Interviewer: The target is a bacterial CopZ zinc binding domain-containing protein, with this sequence: MSQCCVTSHTGASPTCPKNGKPTRPVGRNTVEGLIKPEIKADLLPQPYYYCNAPDCDTVYVSEGGDHLITKDMLTVRVGIKESEDPIPLCYCFEYERSDVQEDIRLKNNTEIETIIRQHVKAKECWCEEANPSGACCLGEVAKAIKLAKALKDQGLL

The starting design is a 73-residue minibinder: NHEARYRMERIDILFEIIQQPGISSPRQKLLLDRIRRLINKLDRVSADDPAVQKIVAQYRRQLERDEAAHAAQ

Modelled complex:
Amino acid sequence: MSQCCVTSHTGASPTCPKNGKPTRPVGRNTVEGLIKPEIKADLLPQPYYYCNAPDCDTVYVSEGGDHLITKDMLTVRVGIKESEDPIPLCYCFEYERSDVQEDIRLKNNTEIETIIRQHVKAKECWCEEANPSGACCLGEVAKAIKLAKALKDQGLL
Amino acid sequence: NHEARYRMERIDILFEIIQQPGISSPRQKLLLDRIRRLINKLDRVSADDPAVQKIVAQYRRQLERDEAAHAAQ
């Protein structure tokens, strides 16, 4: 179903009311697909924006700032906002930070990024429906690999 | 067990999504693979919990049925 008229992102993104940091546009289909069923009736006919601040419980904010959706209102854990496993990393294929860390710990390498890239190239990823950010997970995967290698080099992995 | 409960909730949601009418065959395949990975993770974190292991067995039987139905398309 089209949401382009009332939920289209046409202006500058608001700041997150909880932390003042910039937010990013997120599609209506992402928000509707990942919030708990009882939250869906509360959605406003407005564009929504994604708060990616790791120390903030807010995940989505409506354009007017009238509706805040916190991580406990989603059906998935929001990986950037979690410090304890399970920490989701790639939602399309159910990879977690621990999967990357285990590969690096045991093999000093991981094929997870390559596998995900192959699926994306084959158009086998539904990121806009699976990832709370509505975006591709490859950036977060690359960061997780870099972190895991640094931790191993320090003897912490 | 908080992790086991999270994984069971995720699995339940994905089984529900796969039952939606009009879902394409490629999307069905991706959902089945996601369900399998989650069942395997649940199995590992709940190896010492007989009640959860019964649920794992139920999920595997349901997955096998849905995989067979998909393959018959």

What is its site like?

Designer: It is largely acidic, with exposed nonpolar side chains. The binder's first helix lies by target V76, R77 and P86, while its second runs from W126 past F93 and E94 to D99. All structures and outcomes here are computed predictions, with no experimental check.

Interviewer: What does E3Q do in the binder's first helix, where the glutamate touches target P86?

Designer: It makes essentially no difference in silico and is not kept. Glutamine touches target D85 as well as P86, but removing the charge seems to matter little.

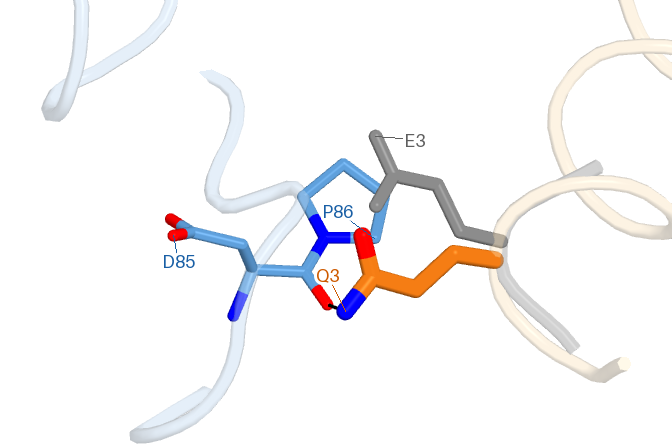
E3Q beside target D85 and P86, with the old side chain gray, the new one orange and target residues blue. These views use one predicted model apiece and draw its polar contacts as dashes; the text follows the consensus of the predictions, so the two can differ.

Interviewer: In the second helix, binder L30 rests against target E124 and W126. How does L30F fare?

Designer: It outperforms the start in silico and becomes the best design so far. Phenylalanine contacts target C92, F93 and W126, and its broad ring probably suits those aromatic neighbors.

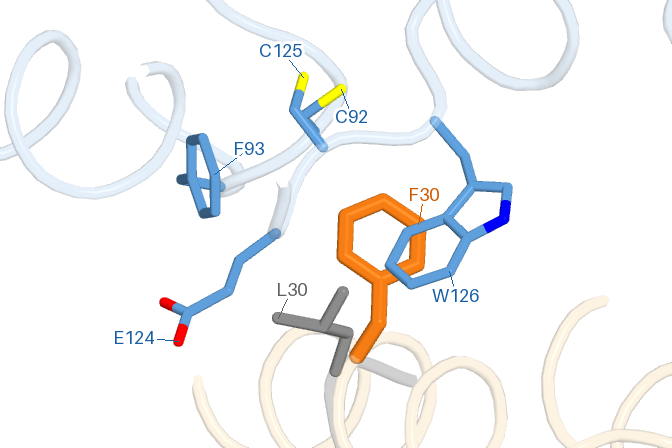
L30F with target C92, F93, E124 and W126.

Interviewer: Binder R34, a turn along, touches target C92, forms a salt bridge with E94 and hydrogen-bonds to the Y91 backbone. What about R34A?

Designer: The computed result is about level, so arginine stays. Alanine only grazes target F93 and E94, but binder L14 now reaches E94 and binder F30 reaches H119, perhaps offsetting the lost bonds.

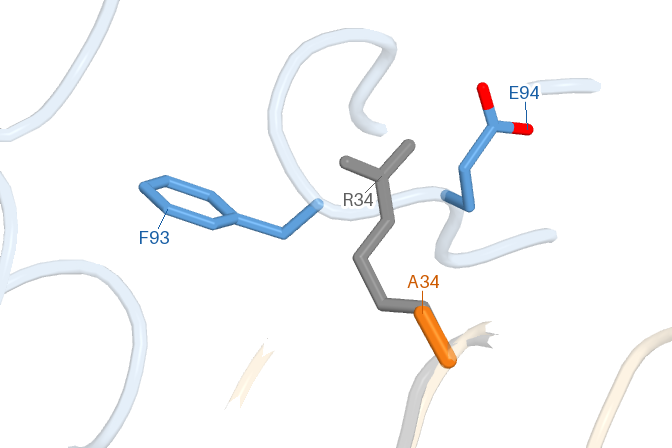
R34A near target F93 and E94, with the old binder overlaid on the new pose.

Interviewer: Suppose Y6Q, R7F and P26R come together. Binder Y6 contacts target V76, R77 and P86, R7 pairs with target E96, and P26 touches target W126.

Designer: That is computed to be strongly unfavorable, and the binder cannot be placed reliably. Losing tyrosine's packing and its hydrogen bond to the target R77 backbone may contribute, but the three effects cannot be separated.

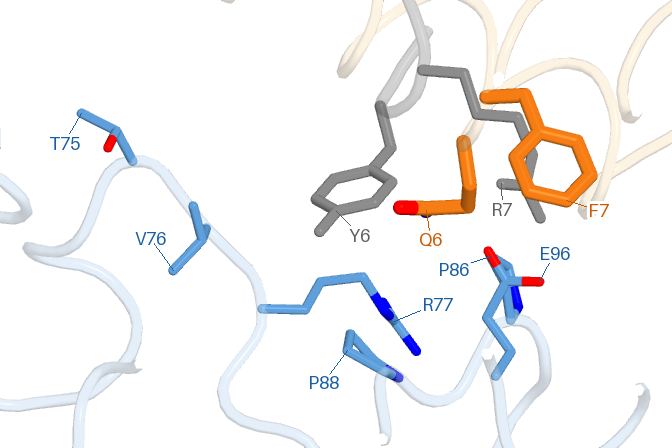
Y6Q and R7F with target V76, R77, P86 and E96.

Interviewer: And E3R, R27K and L38F? The original residues touch target P86, W126 with E129, and E94, respectively.

Designer: This candidate underperforms in silico. Binder R3 adds a hydrogen bond to the target D85 backbone, K27 retains the salt bridge to target E129, and F38 still meets target E94. The contacts don't explain the decline.

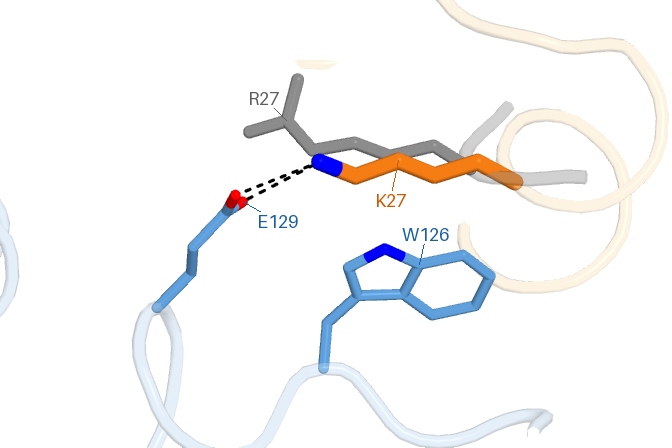
R27K beside target W126 and E129.

Interviewer: What of E3D, R7A and L38F, at binder positions that meet target P86, E96 and E94?

Designer: The set is computed to be highly unfavorable, with no dependable arrangement of the complex. Alanine cannot pair with target E96, which is one possible cause among the three changes.

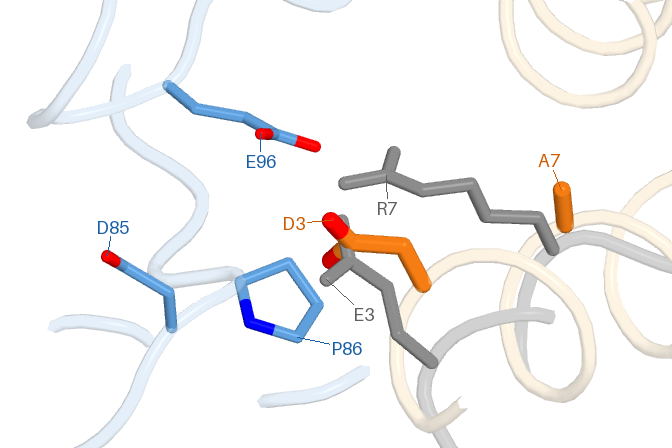
E3D and R7A with target D85, P86 and E96.

Interviewer: Binder Q20 sits in a loop, without lasting contact with the target. What does Q20R do?

Designer: It is neutral in silico and is not carried forward. Arginine finds no regular partner either, probably because it is too distant from the acidic surface.

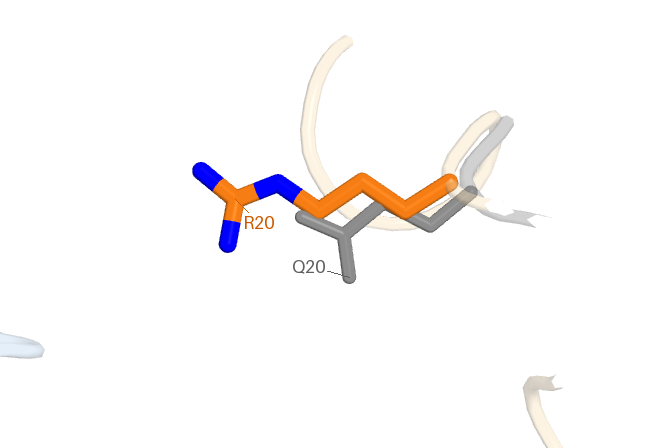
Q20R, with no target residue close enough to draw.

Interviewer: Consider Y6R, R37Q and K41E. Binder Y6 lies against target V76, R77 and P86, R37 bonds to the target F93 backbone, and K41 pairs with target D99.

Designer: Together they underperform by a wide margin in silico, leaving the binder's placement uncertain. Charge repulsion is plausible, since arginine would sit near target R77 and glutamate near target E96 and D99, though neither change is isolated.

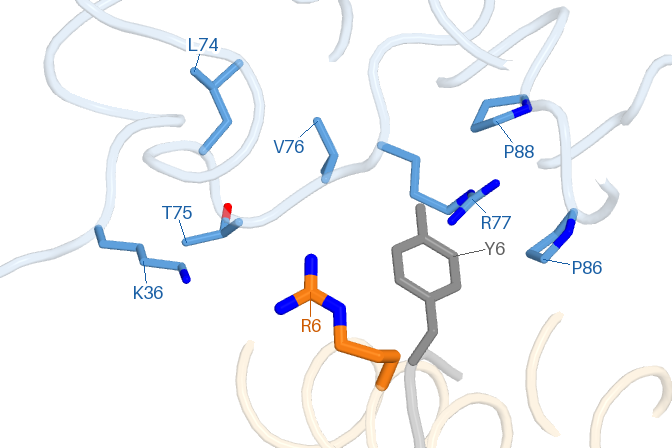
Y6R overlaid on the earlier pose, near target V76, R77 and P86.

Interviewer: How about R7Y alone, replacing the arginine that forms a salt bridge with target E96?

Designer: It is computed to be favorable, so the best design so far now carries Y7 and F30. Tyrosine lies against target P86 and E96 and hydrogen-bonds to E96, while binder K41 gains a bond to the target E94 backbone. The ring likely adds packing against proline while the hydroxyl preserves a polar link.

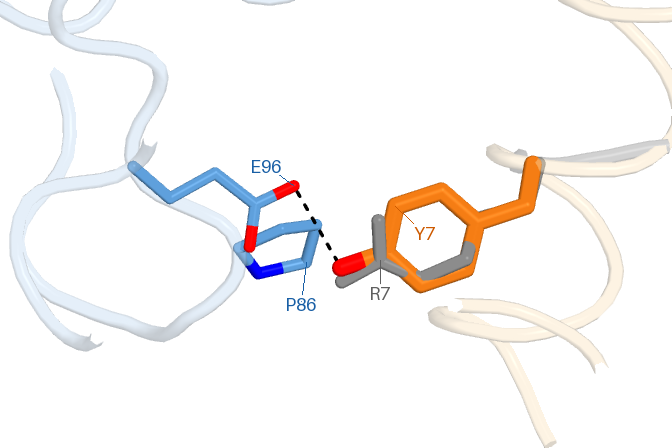
R7Y beside target P86 and E96.

Interviewer: What happens with Q20R, F30L and R34A? Binder Q20 has no regular partner, F30 contacts target C92, F93 and W126, and R34 engages target Y91, C92 and E94.

Designer: The combination underperforms in silico. Leucine meets target F93, H119 and E124, and alanine touches E94. Binder Y6 and R10 lose contact with target V76, which suggests a less well seated first helix.

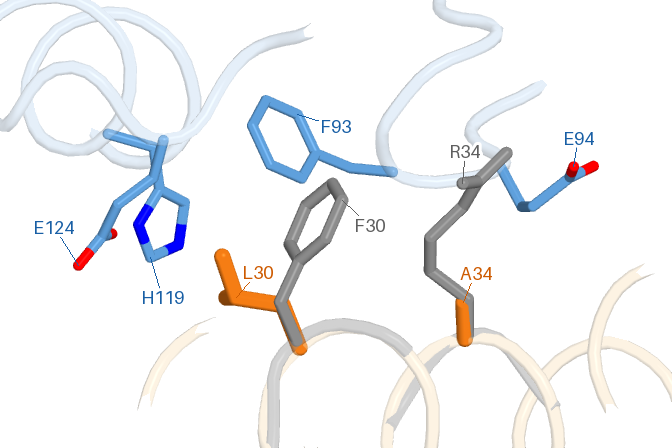
F30L and R34A near target F93, E94, H119 and E124, with the old binder overlaid on the new pose.

Interviewer: And F30L by itself, replacing the ring next to target C92, F93 and W126?

Designer: That is computed to be unfavorable. Leucine returns to target E124 and W126, giving up C92 and F93. With binder R34 present, phenylalanine appears to fill this patch better.

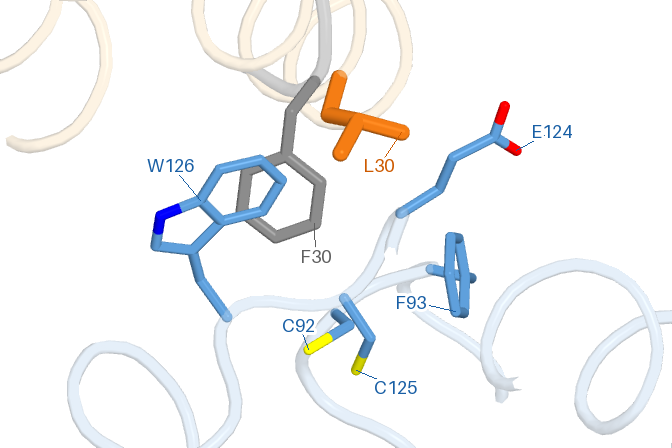
F30L with target C92, F93, E124 and W126.

Interviewer: With binder Y7 in place, what does R34A alone do? The arginine still bonds to target Y91 and E94.

Designer: Here it underperforms in silico. Alanine touches target E94, the binder shifts, and its Y6 loses both target V76 and the bond to the R77 backbone. The same replacement is neutral alongside binder R7, so its cost apparently depends on the surrounding sequence.

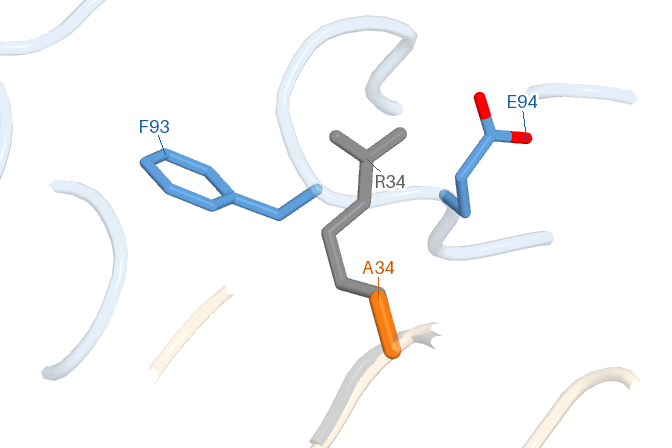
R34A beside target F93 and E94, with the old binder superimposed on the new pose.

Interviewer: What if that arginine, with the same partners, becomes asparagine, R34N?

Designer: The candidate underperforms heavily in silico. Asparagine bonds to the target C92 backbone and touches F93 and E94, but the salt bridge goes, and binder R37 and K41 each lose an interaction with E94. Alanine also lacks the charge and costs less, so a poor fit of the short polar group may add to the loss.

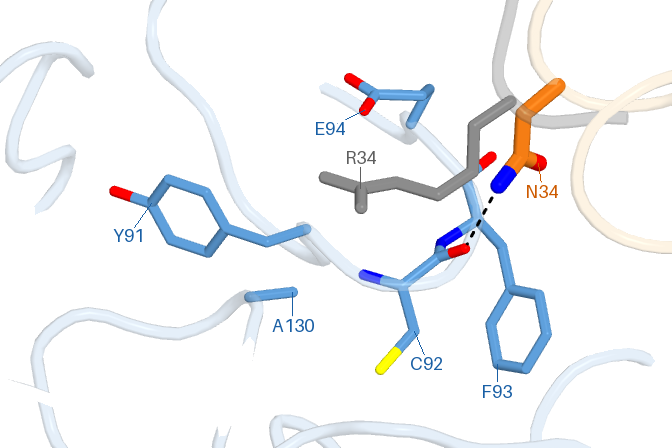
R34N with target Y91, C92, F93 and E94.

Interviewer: Take R27E, F30E and R34D. Binder R27 and R34 pair with target E129 and E94, while F30 sits against target F93 and W126.

Designer: These are computed to be very unfavorable, and no trustworthy complex emerges. Together they probably turn attraction into repulsion and put a charge against the aromatic patch.

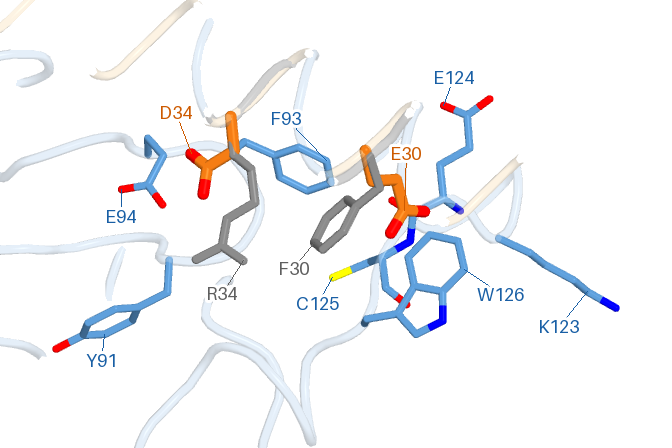
F30E and R34D overlaid on the earlier pose, near target F93, E94, E124 and W126.

Interviewer: How do E3M, F30H and R34N fare, where the binder touches target P86, the aromatic patch and E94?

Designer: They underperform the best design so far in silico. Methionine contacts target D85 and P86, histidine keeps the ring's partners, and both histidine and asparagine bond to the target C92 backbone. The drop is smaller than with R34N alone, so one or both of the other replacements may partly compensate.

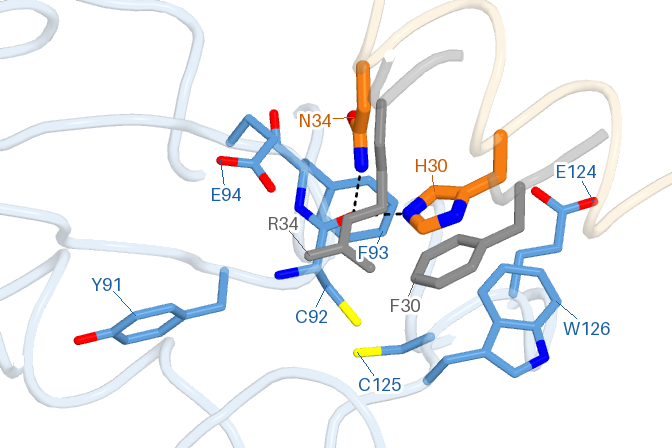
F30H and R34N with target C92, F93, E94 and W126.

Interviewer: What comes of Y6E, R34M and K41Y? Binder Y6 contacts target V76, R77 and P86, binder R34 pairs with target E94, and binder K41 pairs with target E96 and D99.

Designer: This set is computed to be strongly unfavorable, and the binder's position is too uncertain to describe its contacts. Losing the ring at position 6 and two positive charges facing the acidic surface could explain it, though no single replacement can be blamed.

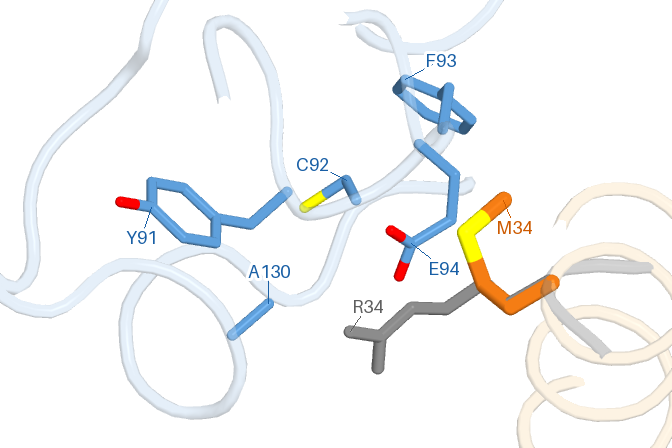
R34M overlaid on the earlier pose, near target Y91, C92, F93 and E94.

Interviewer: What about P26T, F30L and R34A? Binder P26 just brushes target W126, F30 contacts target C92, F93 and W126, and R34 bonds to target Y91 and E94.

Designer: This candidate outperforms in silico, and all three replacements are kept. Threonine meets target E124, leucine contacts F93, H119 and W126, and alanine rests on F93 and E94. Binder L14 and L31 also reach target E94 and W126, respectively, although binder Y6 loses target V76 and its bond to R77.

The small alanine may let the helices settle differently. Because F30L and R34A are unfavorable when accompanied by Q20R instead, threonine likely helps this arrangement, but P26T never appears alone.

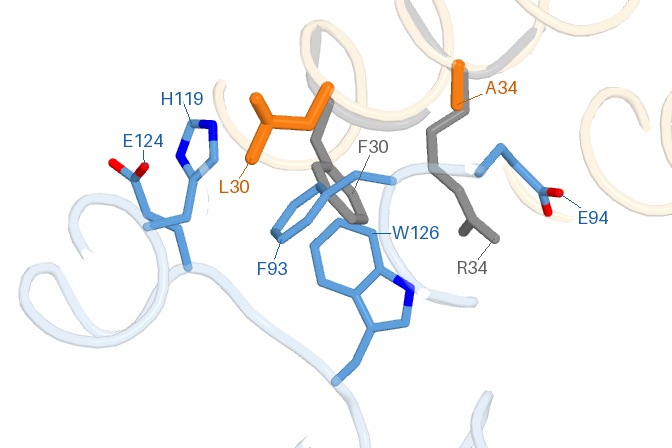
F30L and R34A near target F93, E94, H119, E124 and W126, with the old binder overlaid on the new pose.

Interviewer: Which design is best overall?

Designer: That last candidate, with this sequence: NHEARYYMERIDILFEIIQQPGISSTRQKLLLDAIRRLINKLDRVSADDPAVQKIVAQYRRQLERDEAAHAAQ

It far outperforms the start in silico, and its interface is predicted with confidence. It differs from the start by R7Y, P26T and R34A, since position 30 is leucine again.

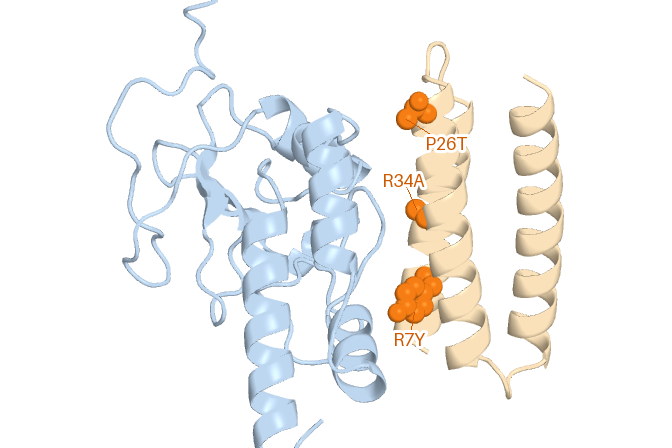
The whole final complex, with the target pale blue, the binder pale orange and the side chains changed by R7Y, P26T and R34A as orange spheres.

Interviewer: What does this target want from a binder?

Designer: The predictions favor nonpolar packing bordered by positive charges. On the binder's first helix, they favor tyrosine at position 7, which both lies against target P86 and hydrogen-bonds to E96. Binder Y6 also looks worth keeping beside target R77 and P86, since every candidate without it fares badly, although each carries other replacements too.

On the second helix, binder positions 26, 30 and 34 are best chosen together. Position 30 suits a hydrophobic side chain against target F93 and W126. Phenylalanine is preferred alongside binder R34, but the best computed combination is T26, L30 and A34. Around it, binder R10 pairs with target E94, R27 with target E129, K41 with target E96 and D99, and R44 with target E102, while binder R37 bonds to the target F93 backbone.

The predictions argue against asparagine at binder position 34, and against combinations that remove Y6 or put acidic side chains on the second helix, facing the target's own negative charges.